How does a protein get a grip on a surface that is partly oily helix and partly bare strand? The helix offers methionine and phenylalanine side chains, with charged residues close by. The strand offers backbone groups that can take hydrogen bonds only from a partner lying in the right place. That is the problem posed by our target, Gem-associated protein 7-like isoform X2 from Diaphorina citri.

Here is the target sequence: MDVDRTSSRSDEEIAAEMREKFLKTMSSLSGQPCTINMFERTVVTAEFQGTNSDLTEFYVRNLKTPIGTFHEHALLRVDDIVDIEI

And here is our starting nanobody: QVQLVESGGGVVQTGDSLMLSCTVSGHTFSIFAMGWFRQTPRKQREFVAAIFSFNDFRIYGNSVKGRFTVSRDNAKNMVYLRMNSLKPEDTAVYFCAVSRTGDGLLVRPNNYDYWGQGTQVTVSS

Every structure and outcome we discuss is computed, and none has been tested in the lab. Numbering runs sequentially along each chain, without an antibody scheme.

At the start, the binder's CDR2 loop reaches both the helix around the target's Phe22 and the strand around its Ile84. CDR1 and CDR3 touch the helix, and framework residues follow the strand. We compare each mutant with the best design so far, which we call the reference.

## Mutant 1

We begin with Arg58Asn and Thr101Ile. The binder's Arg58 shares a backbone hydrogen bond with the target's Ile84, while Thr101 just grazes the target's Lys21.

Together the edits are predicted to impair binding severely. No reliable binding arrangement emerges, so we have no new contacts to inspect and cannot assign blame.

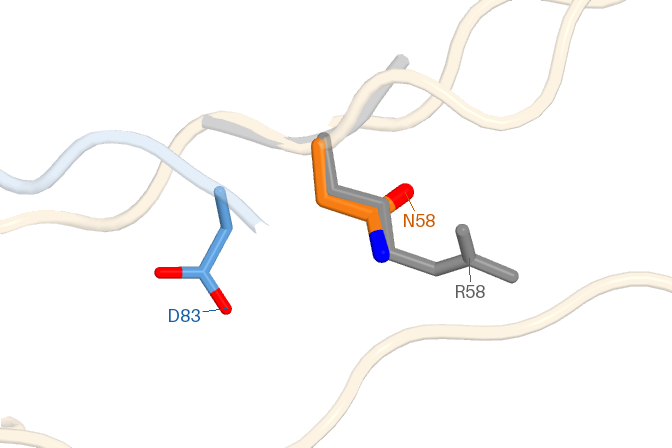
Arg58Asn is shown near the target's Asp83, with the old side chain gray, the new one orange and target residues blue. The close-ups each come from a single predicted structure, whose polar contacts are dashed; the discussion ignores those that don't recur across predictions.

## Mutant 2

Now take Phe32Leu and Phe54Tyr. Phe32 lies against the target's Met18, Lys21, Phe22 and Thr25, and Phe54 against its Met18, Arg19 and Leu55.

This pair is predicted to be harmless, with no clear gain, and the reference stays. The smaller Leu32 keeps only Lys21, whereas Tyr54 holds the old partners and adds Phe22. Losses and gains may roughly cancel.

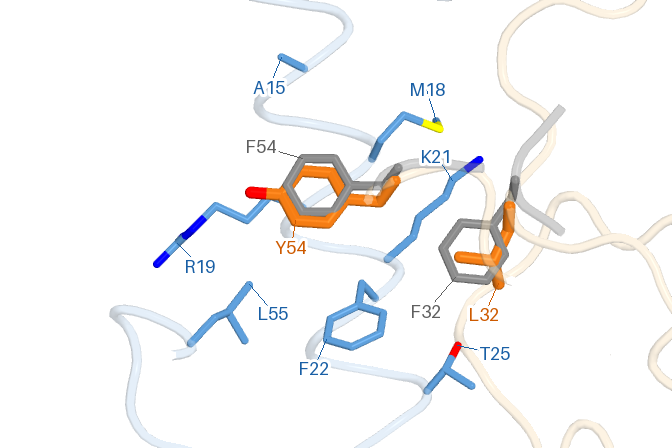
Phe54Tyr and Phe32Leu appear with target residues including Met18, Arg19, Lys21 and Phe22.

## Mutant 3

We combine Phe32Leu and Phe54Tyr with Leu105Glu. Both phenylalanines touch the helix as before, and Leu105, in CDR3, rests on the target's Ser28 and Leu29.

The modelled interaction gets stronger, and all three edits enter the reference. Leu32 touches Met18 and Lys21, Tyr54 keeps its predecessor's partners, and Glu105 only brushes Ser28. Comparison with mutant 2 credits Leu105Glu in this background. Glutamate may suit a position open to water, but the contacts do not explain the gain.

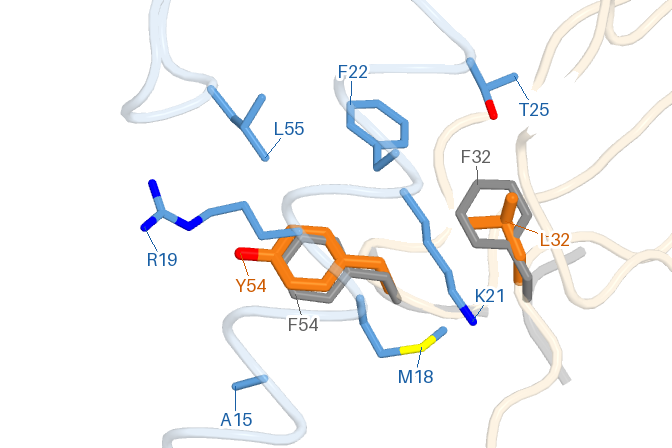
Phe54Tyr and Phe32Leu are drawn beside target residues including Met18, Lys21, Thr25 and Leu55.

## Mutant 4

Here the edits are Ser30Thr, Phe52Gly and Phe57Arg. Ser30 skims the target's Met18. Phe52 covers its Phe22, Thr25 and Met26, and Phe57 sits among its Phe22, Phe58, Ile81 and Ile84.

We expect a much weaker binder, and it has no dependable placement on the target. Deleting one ring and replacing another with a charge probably ruins the hydrophobic fit, though no edit is isolated.

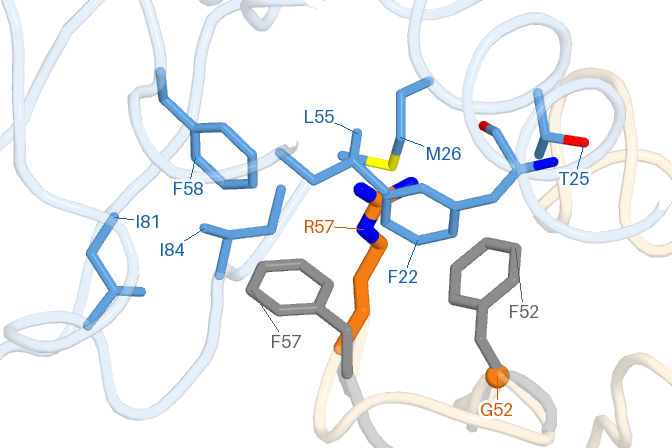
Phe57Arg and Phe52Gly are overlaid on the earlier design's pose, near the target's Phe22, Met26, Phe58 and Ile84.

## Mutant 5

Consider Arg58Pro with Ser99Asp. Arg58 pairs through its backbone with the target's Ile84, and Ser99 has no lasting contact.

The combination is expected to hurt. Pro58 keeps the backbone bond and touches Asp83, while Asp99 finds no partner. But the binder's Phe57 loses Phe22 and its Ile59 loses Ile84, so proline may be distorting its neighbours.

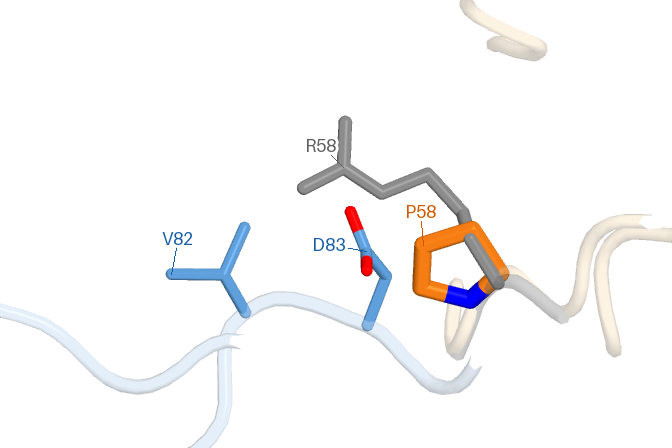
Arg58Pro is shown beside the target's Val82 and Asp83.

## Mutant 6

Next come Ser53Met and Ile59Val. Ser53 makes glancing contact with the target's Met18, and Ile59 touches its Met26, Ile84 and Ile86.

The modelled interaction is essentially unchanged, so we keep the reference. Met53 makes no stable contact. Val59 retains both isoleucines, and the binder's Phe57 picks up Met26, perhaps compensating for the shorter side chain.

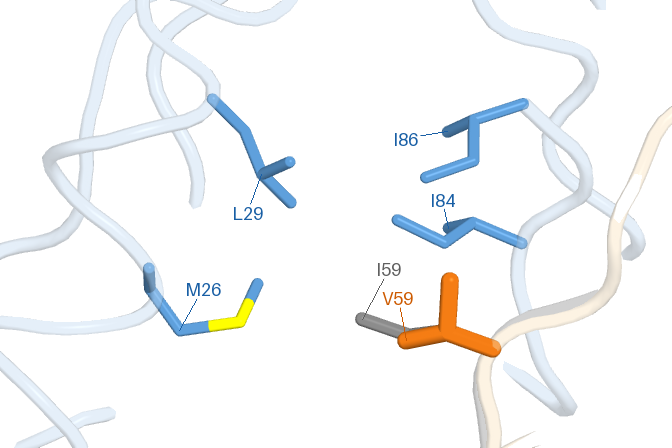
Ile59Val appears with the target's Met26, Leu29, Ile84 and Ile86.

## Mutant 7

What about Arg58Pro alone, at the residue whose backbone bonds to the target's Ile84?

It is predicted to be very harmful. Pro58 touches Asp83, but this time the backbone bond disappears, and the binder's Ile59 again loses Ile84. Proline has no amide hydrogen and restricts the backbone, which likely makes it a poor fit for strand pairing.

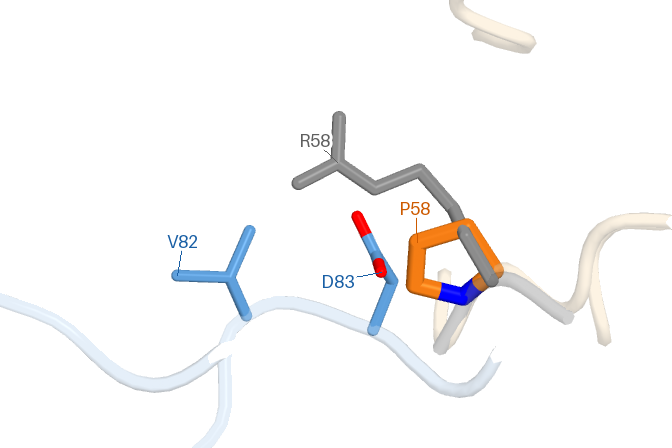
Arg58Pro is drawn next to the target's Val82 and Asp83.

## Mutant 8

Ser53Trp and Asn55Phe put more rings into CDR2. Ser53 grazes the target's Met18, and Asn55 leans on its Phe22.

The modelled interaction gets far weaker. Trp53 has no consistent partner, while Phe55 spreads over the target's Met18, Arg19, Phe22 and Leu55. Meanwhile the binder's Tyr54 loses Arg19 and Leu55, and its Phe57 loses Ile81. The new ring seems to compete for surface already occupied.

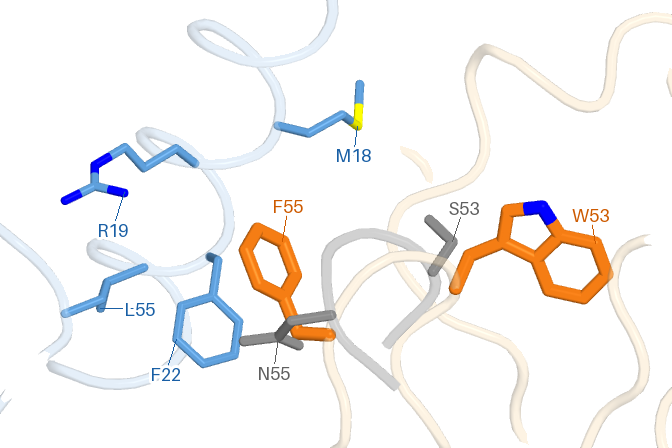
Asn55Phe and Ser53Trp are shown with the target's Met18, Arg19, Phe22 and Leu55.

## Mutant 9

Met34Leu changes a CDR1 residue with no regular target contact.

The edit is predicted to be harmless but brings no benefit, and we leave it behind. Leu34 also stays off the target, as we might expect of a conservative swap outside the interface.

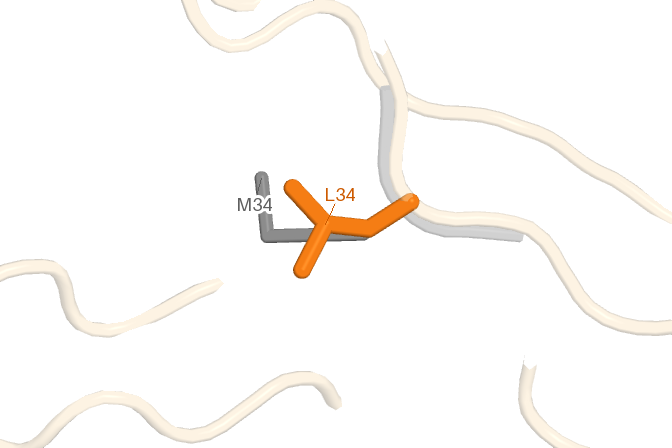
Met34Leu is shown with no target residue close enough to draw.

## Mutant 10

Tyr54Trp enlarges the ring lying against the target's Met18, Arg19 and Leu55.

This mutant is expected to be a weaker binder. Trp54 keeps only Met18, and the whole nanobody shifts. Some contacts appear elsewhere, but the binder's Asn62 loses its backbone bond to Ile86. A spot that accepts phenylalanine or tyrosine apparently fits the larger indole less well.

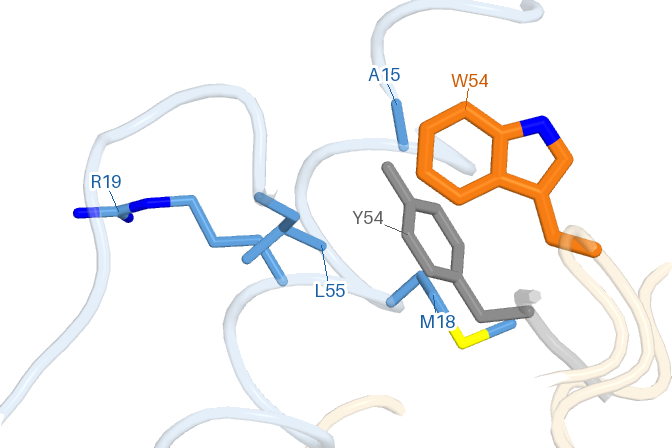
Tyr54Trp appears with the target's Ala15, Met18, Arg19 and Leu55.

## Mutant 11

Now we have Phe52Tyr, Phe57Pro and Gly102Ser. Both phenylalanines sit in the hydrophobic patch around the target's Phe22, and Gly102 lightly touches its Lys21, Lys24 and Thr25.

These edits are expected to hurt badly, and the nanobody finds no convincing position. Proline at 57 is a plausible culprit, since it removes a ring beside the strand pairing, but either other edit could contribute.

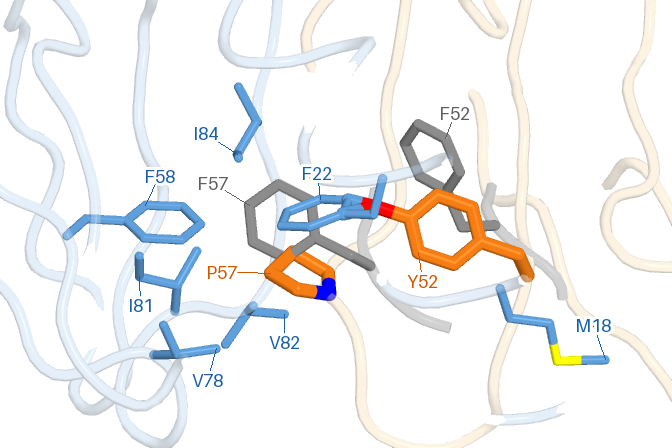
Phe57Pro and Phe52Tyr are drawn near target residues including Phe22, Phe58, Ile81 and Ile84.

## Mutant 12

Take Phe52Leu, Phe57Tyr and Ile59Arg. Between them, the old side chains cover the target's Phe22, Thr25, Met26, Phe58, Ile81, Ile84 and Ile86.

The set is predicted to impair binding greatly, leaving no trustworthy complex. A smaller side chain, a hydroxyl and a charge all arrive at a largely oily surface, and we cannot separate their costs.

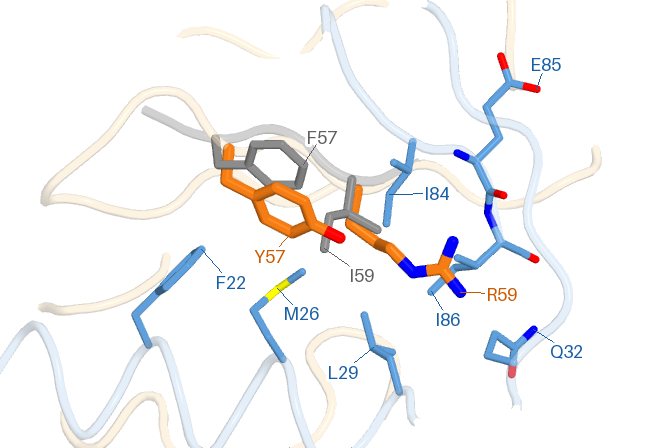
Phe57Tyr and Ile59Arg are superimposed on the earlier design's pose, near the target's Phe22, Met26, Ile84 and Ile86.

## Mutant 13

This mutant carries Leu32Ala and Phe52Tyr. Leu32 touches the target's Met18 and Lys21, and Phe52 its Phe22, Thr25 and Met26.

The expectation is a far weaker binder. Ala32 loses Met18, while Tyr52 keeps the same partners. The binder's Ile59 also loses Met26, and its Gly66 loses a hydrogen bond to Glu85. Alanine may be too small, or the hydroxyl may be costly to bury.

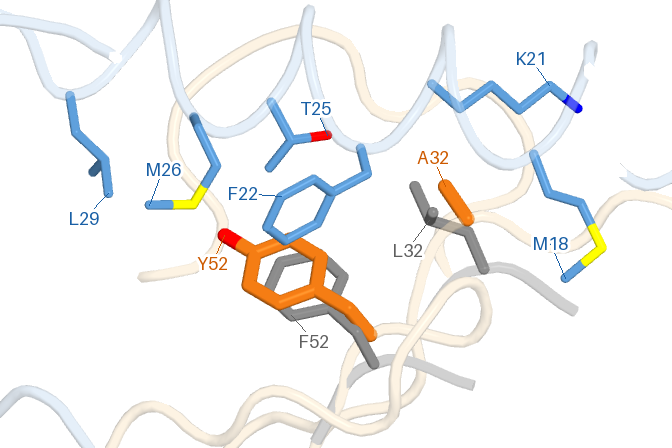
Phe52Tyr and Leu32Ala are shown with target residues including Met18, Lys21, Phe22 and Met26.

## Mutant 14

We turn to Asn55Ser and Glu105Trp. Asn55 rests against the target's Phe22, and Glu105 only skims its Ser28.

The pair is predicted to be highly harmful, and the binding geometry is uncertain. A bulky hydrophobe at 105 would reverse the direction favored in mutant 3, but shortening residue 55 could matter too.

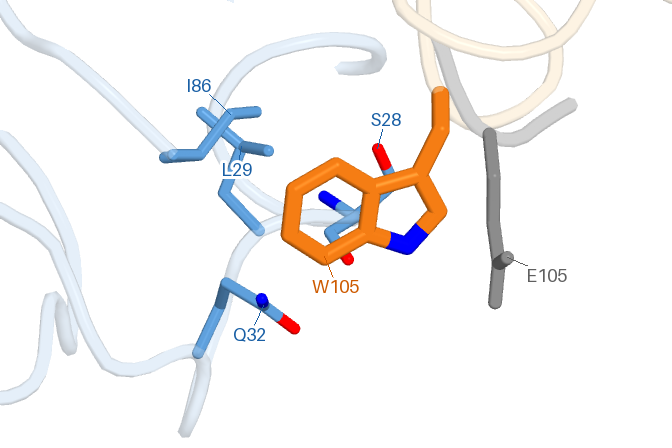
Glu105Trp appears beside the target's Ser28, Leu29, Gln32 and Ile86.

## Mutant 15

Phe29Ser replaces a CDR1 ring that makes no sustained contact with the target.

The edit is predicted to improve binding, and it joins the reference. Ser29 itself only brushes the target's Ile14 and Met18. However, the binder's Ser30 now hydrogen-bonds to Arg9 and touches Ile14, and its Leu32 reaches Glu17. Removing the ring may let the loop settle against the target, outweighing contacts lost at Ile84 and Lys21.

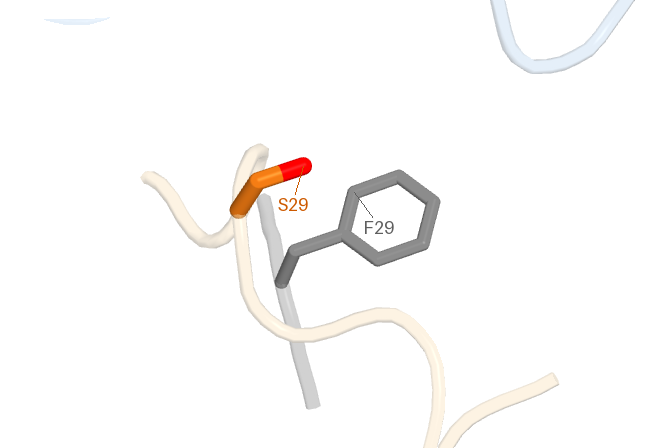
Phe29Ser is shown without target residues, as none lies close enough to draw.

## Mutant 16

Ser99Asp and Asn111Glu add negative charge to CDR3. In the current reference, Ser99 hydrogen-bonds to the target's Lys21, and Asn111 grazes the same lysine.

The edits are expected to help, and we carry both forward. Asp99 and Glu111 each form a salt bridge with Lys21, so charge pairing is the likely reason, though we cannot divide the credit. In mutant 5, Asp99 found no partner, which suggests that its surroundings matter.

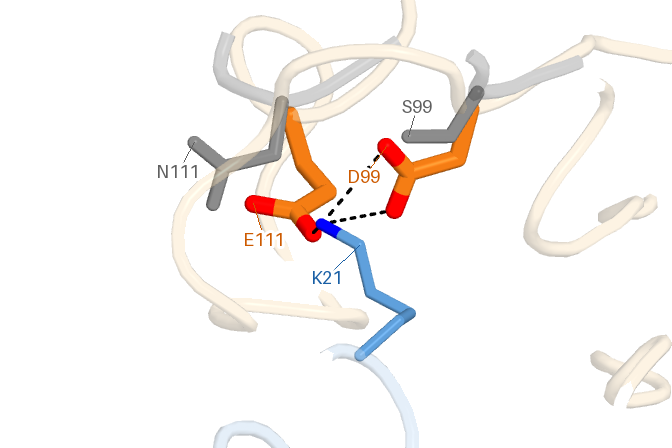
Ser99Asp and Asn111Glu are drawn with the target's Lys21.

## Mutant 17

Here are Ser29Thr, Ser53Thr and Asp99Asn. Ser29 brushes the target's Ile14 and Met18, Ser53 lies against Met18, and Asp99 makes its salt bridge with Lys21.

The modelled interaction becomes much weaker. None of the new residues holds a contact, and the binder's Leu32 loses Glu17 and Met18. Neutralizing the aspartate probably costs something, and the branched threonines may also disturb their loops.

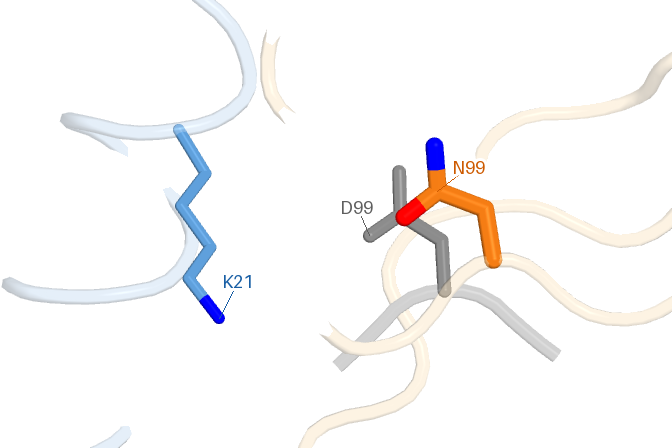
Asp99Asn is shown near the target's Lys21.

## Mutant 18

Consider Tyr54Arg, Phe57Ile and Arg100Lys. Tyr54 covers the target's Met18, Arg19, Phe22 and Leu55. Phe57 meets its Phe22, Phe58, Val78, Ile81 and Ile84, while Arg100 sits near its similarly charged Arg9.

We expect this to hurt a great deal. Arg54 gains a salt bridge to Asp11 and touches Ile14 and Met18, and Lys100 makes a backbone hydrogen bond with Arg9. But Ile57 keeps only Phe22 and Ile84. The new polar contacts apparently cannot repay the lost aromatic packing.

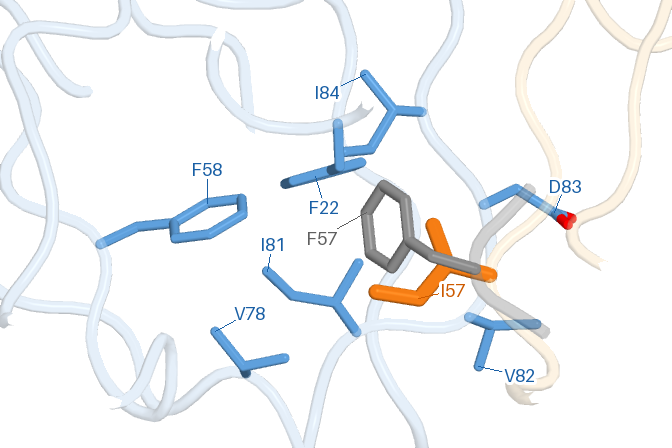
Phe57Ile appears among target residues including Phe22, Phe58, Val78, Ile81 and Ile84.

## Mutant 19

Asp99Glu adds a methylene to a side chain that lies against the target's Lys21 and forms a salt bridge with it.

This edit is predicted to impair binding sharply. Glu99 has no stable contact, the binder's Ser30 loses its bond to Arg9, and its Phe57 loses Val78. The charge is unchanged, so the longer chain probably puts it in the wrong place.

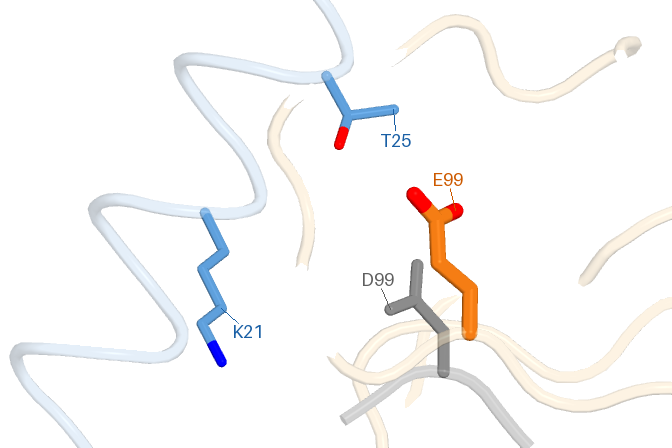
Asp99Glu is drawn with the target's Lys21 and Thr25.

## The resulting design

The best design is mutant 16, which carries Phe29Ser, Phe32Leu, Phe54Tyr, Ser99Asp, Leu105Glu and Asn111Glu. It is expected to be a much stronger binder than the start, and its interface is predicted with confidence.

Its sequence is: QVQLVESGGGVVQTGDSLMLSCTVSGHTSSILAMGWFRQTPRKQREFVAAIFSYNDFRIYGNSVKGRFTVSRDNAKNMVYLRMNSLKPEDTAVYFCAVDRTGDGELVRPNEYDYWGQGTQVTVSS

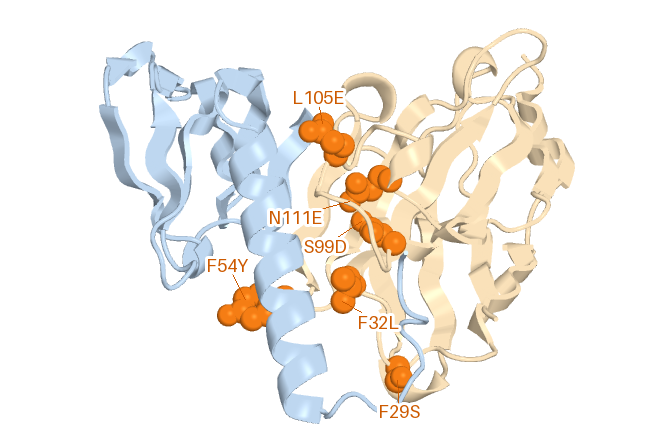
The whole complex shows the target in pale blue and the binder in pale orange, with side chains that differ from the start as orange spheres.

So what does this target want? The predictions favor phenylalanines at binder positions 52 and 57, covering the target's Phe22 and its neighbours. Every mutant that changes either fares much worse, although always with other edits present. Position 54 suits tyrosine or phenylalanine against Met18, Arg19 and Leu55, and position 59 suits isoleucine or valine beside Ile86.

Along the strand, the predictions favor intact backbone pairing from the binder's Arg58, Tyr60 and Asn62 to the target's Ile84 and Ile86. The target's Lys21 calls for well-placed negative charge, here aspartate at 99 with glutamate at 111. At the margins, serine at 29 and glutamate at 105 do better than the hydrophobic residues they replace.

They argue against proline at 58, tryptophan at 54 and glutamate at 99. Less directly, they warn against crowding CDR2 with extra rings or putting charge into the oily patch around the target's Phe22.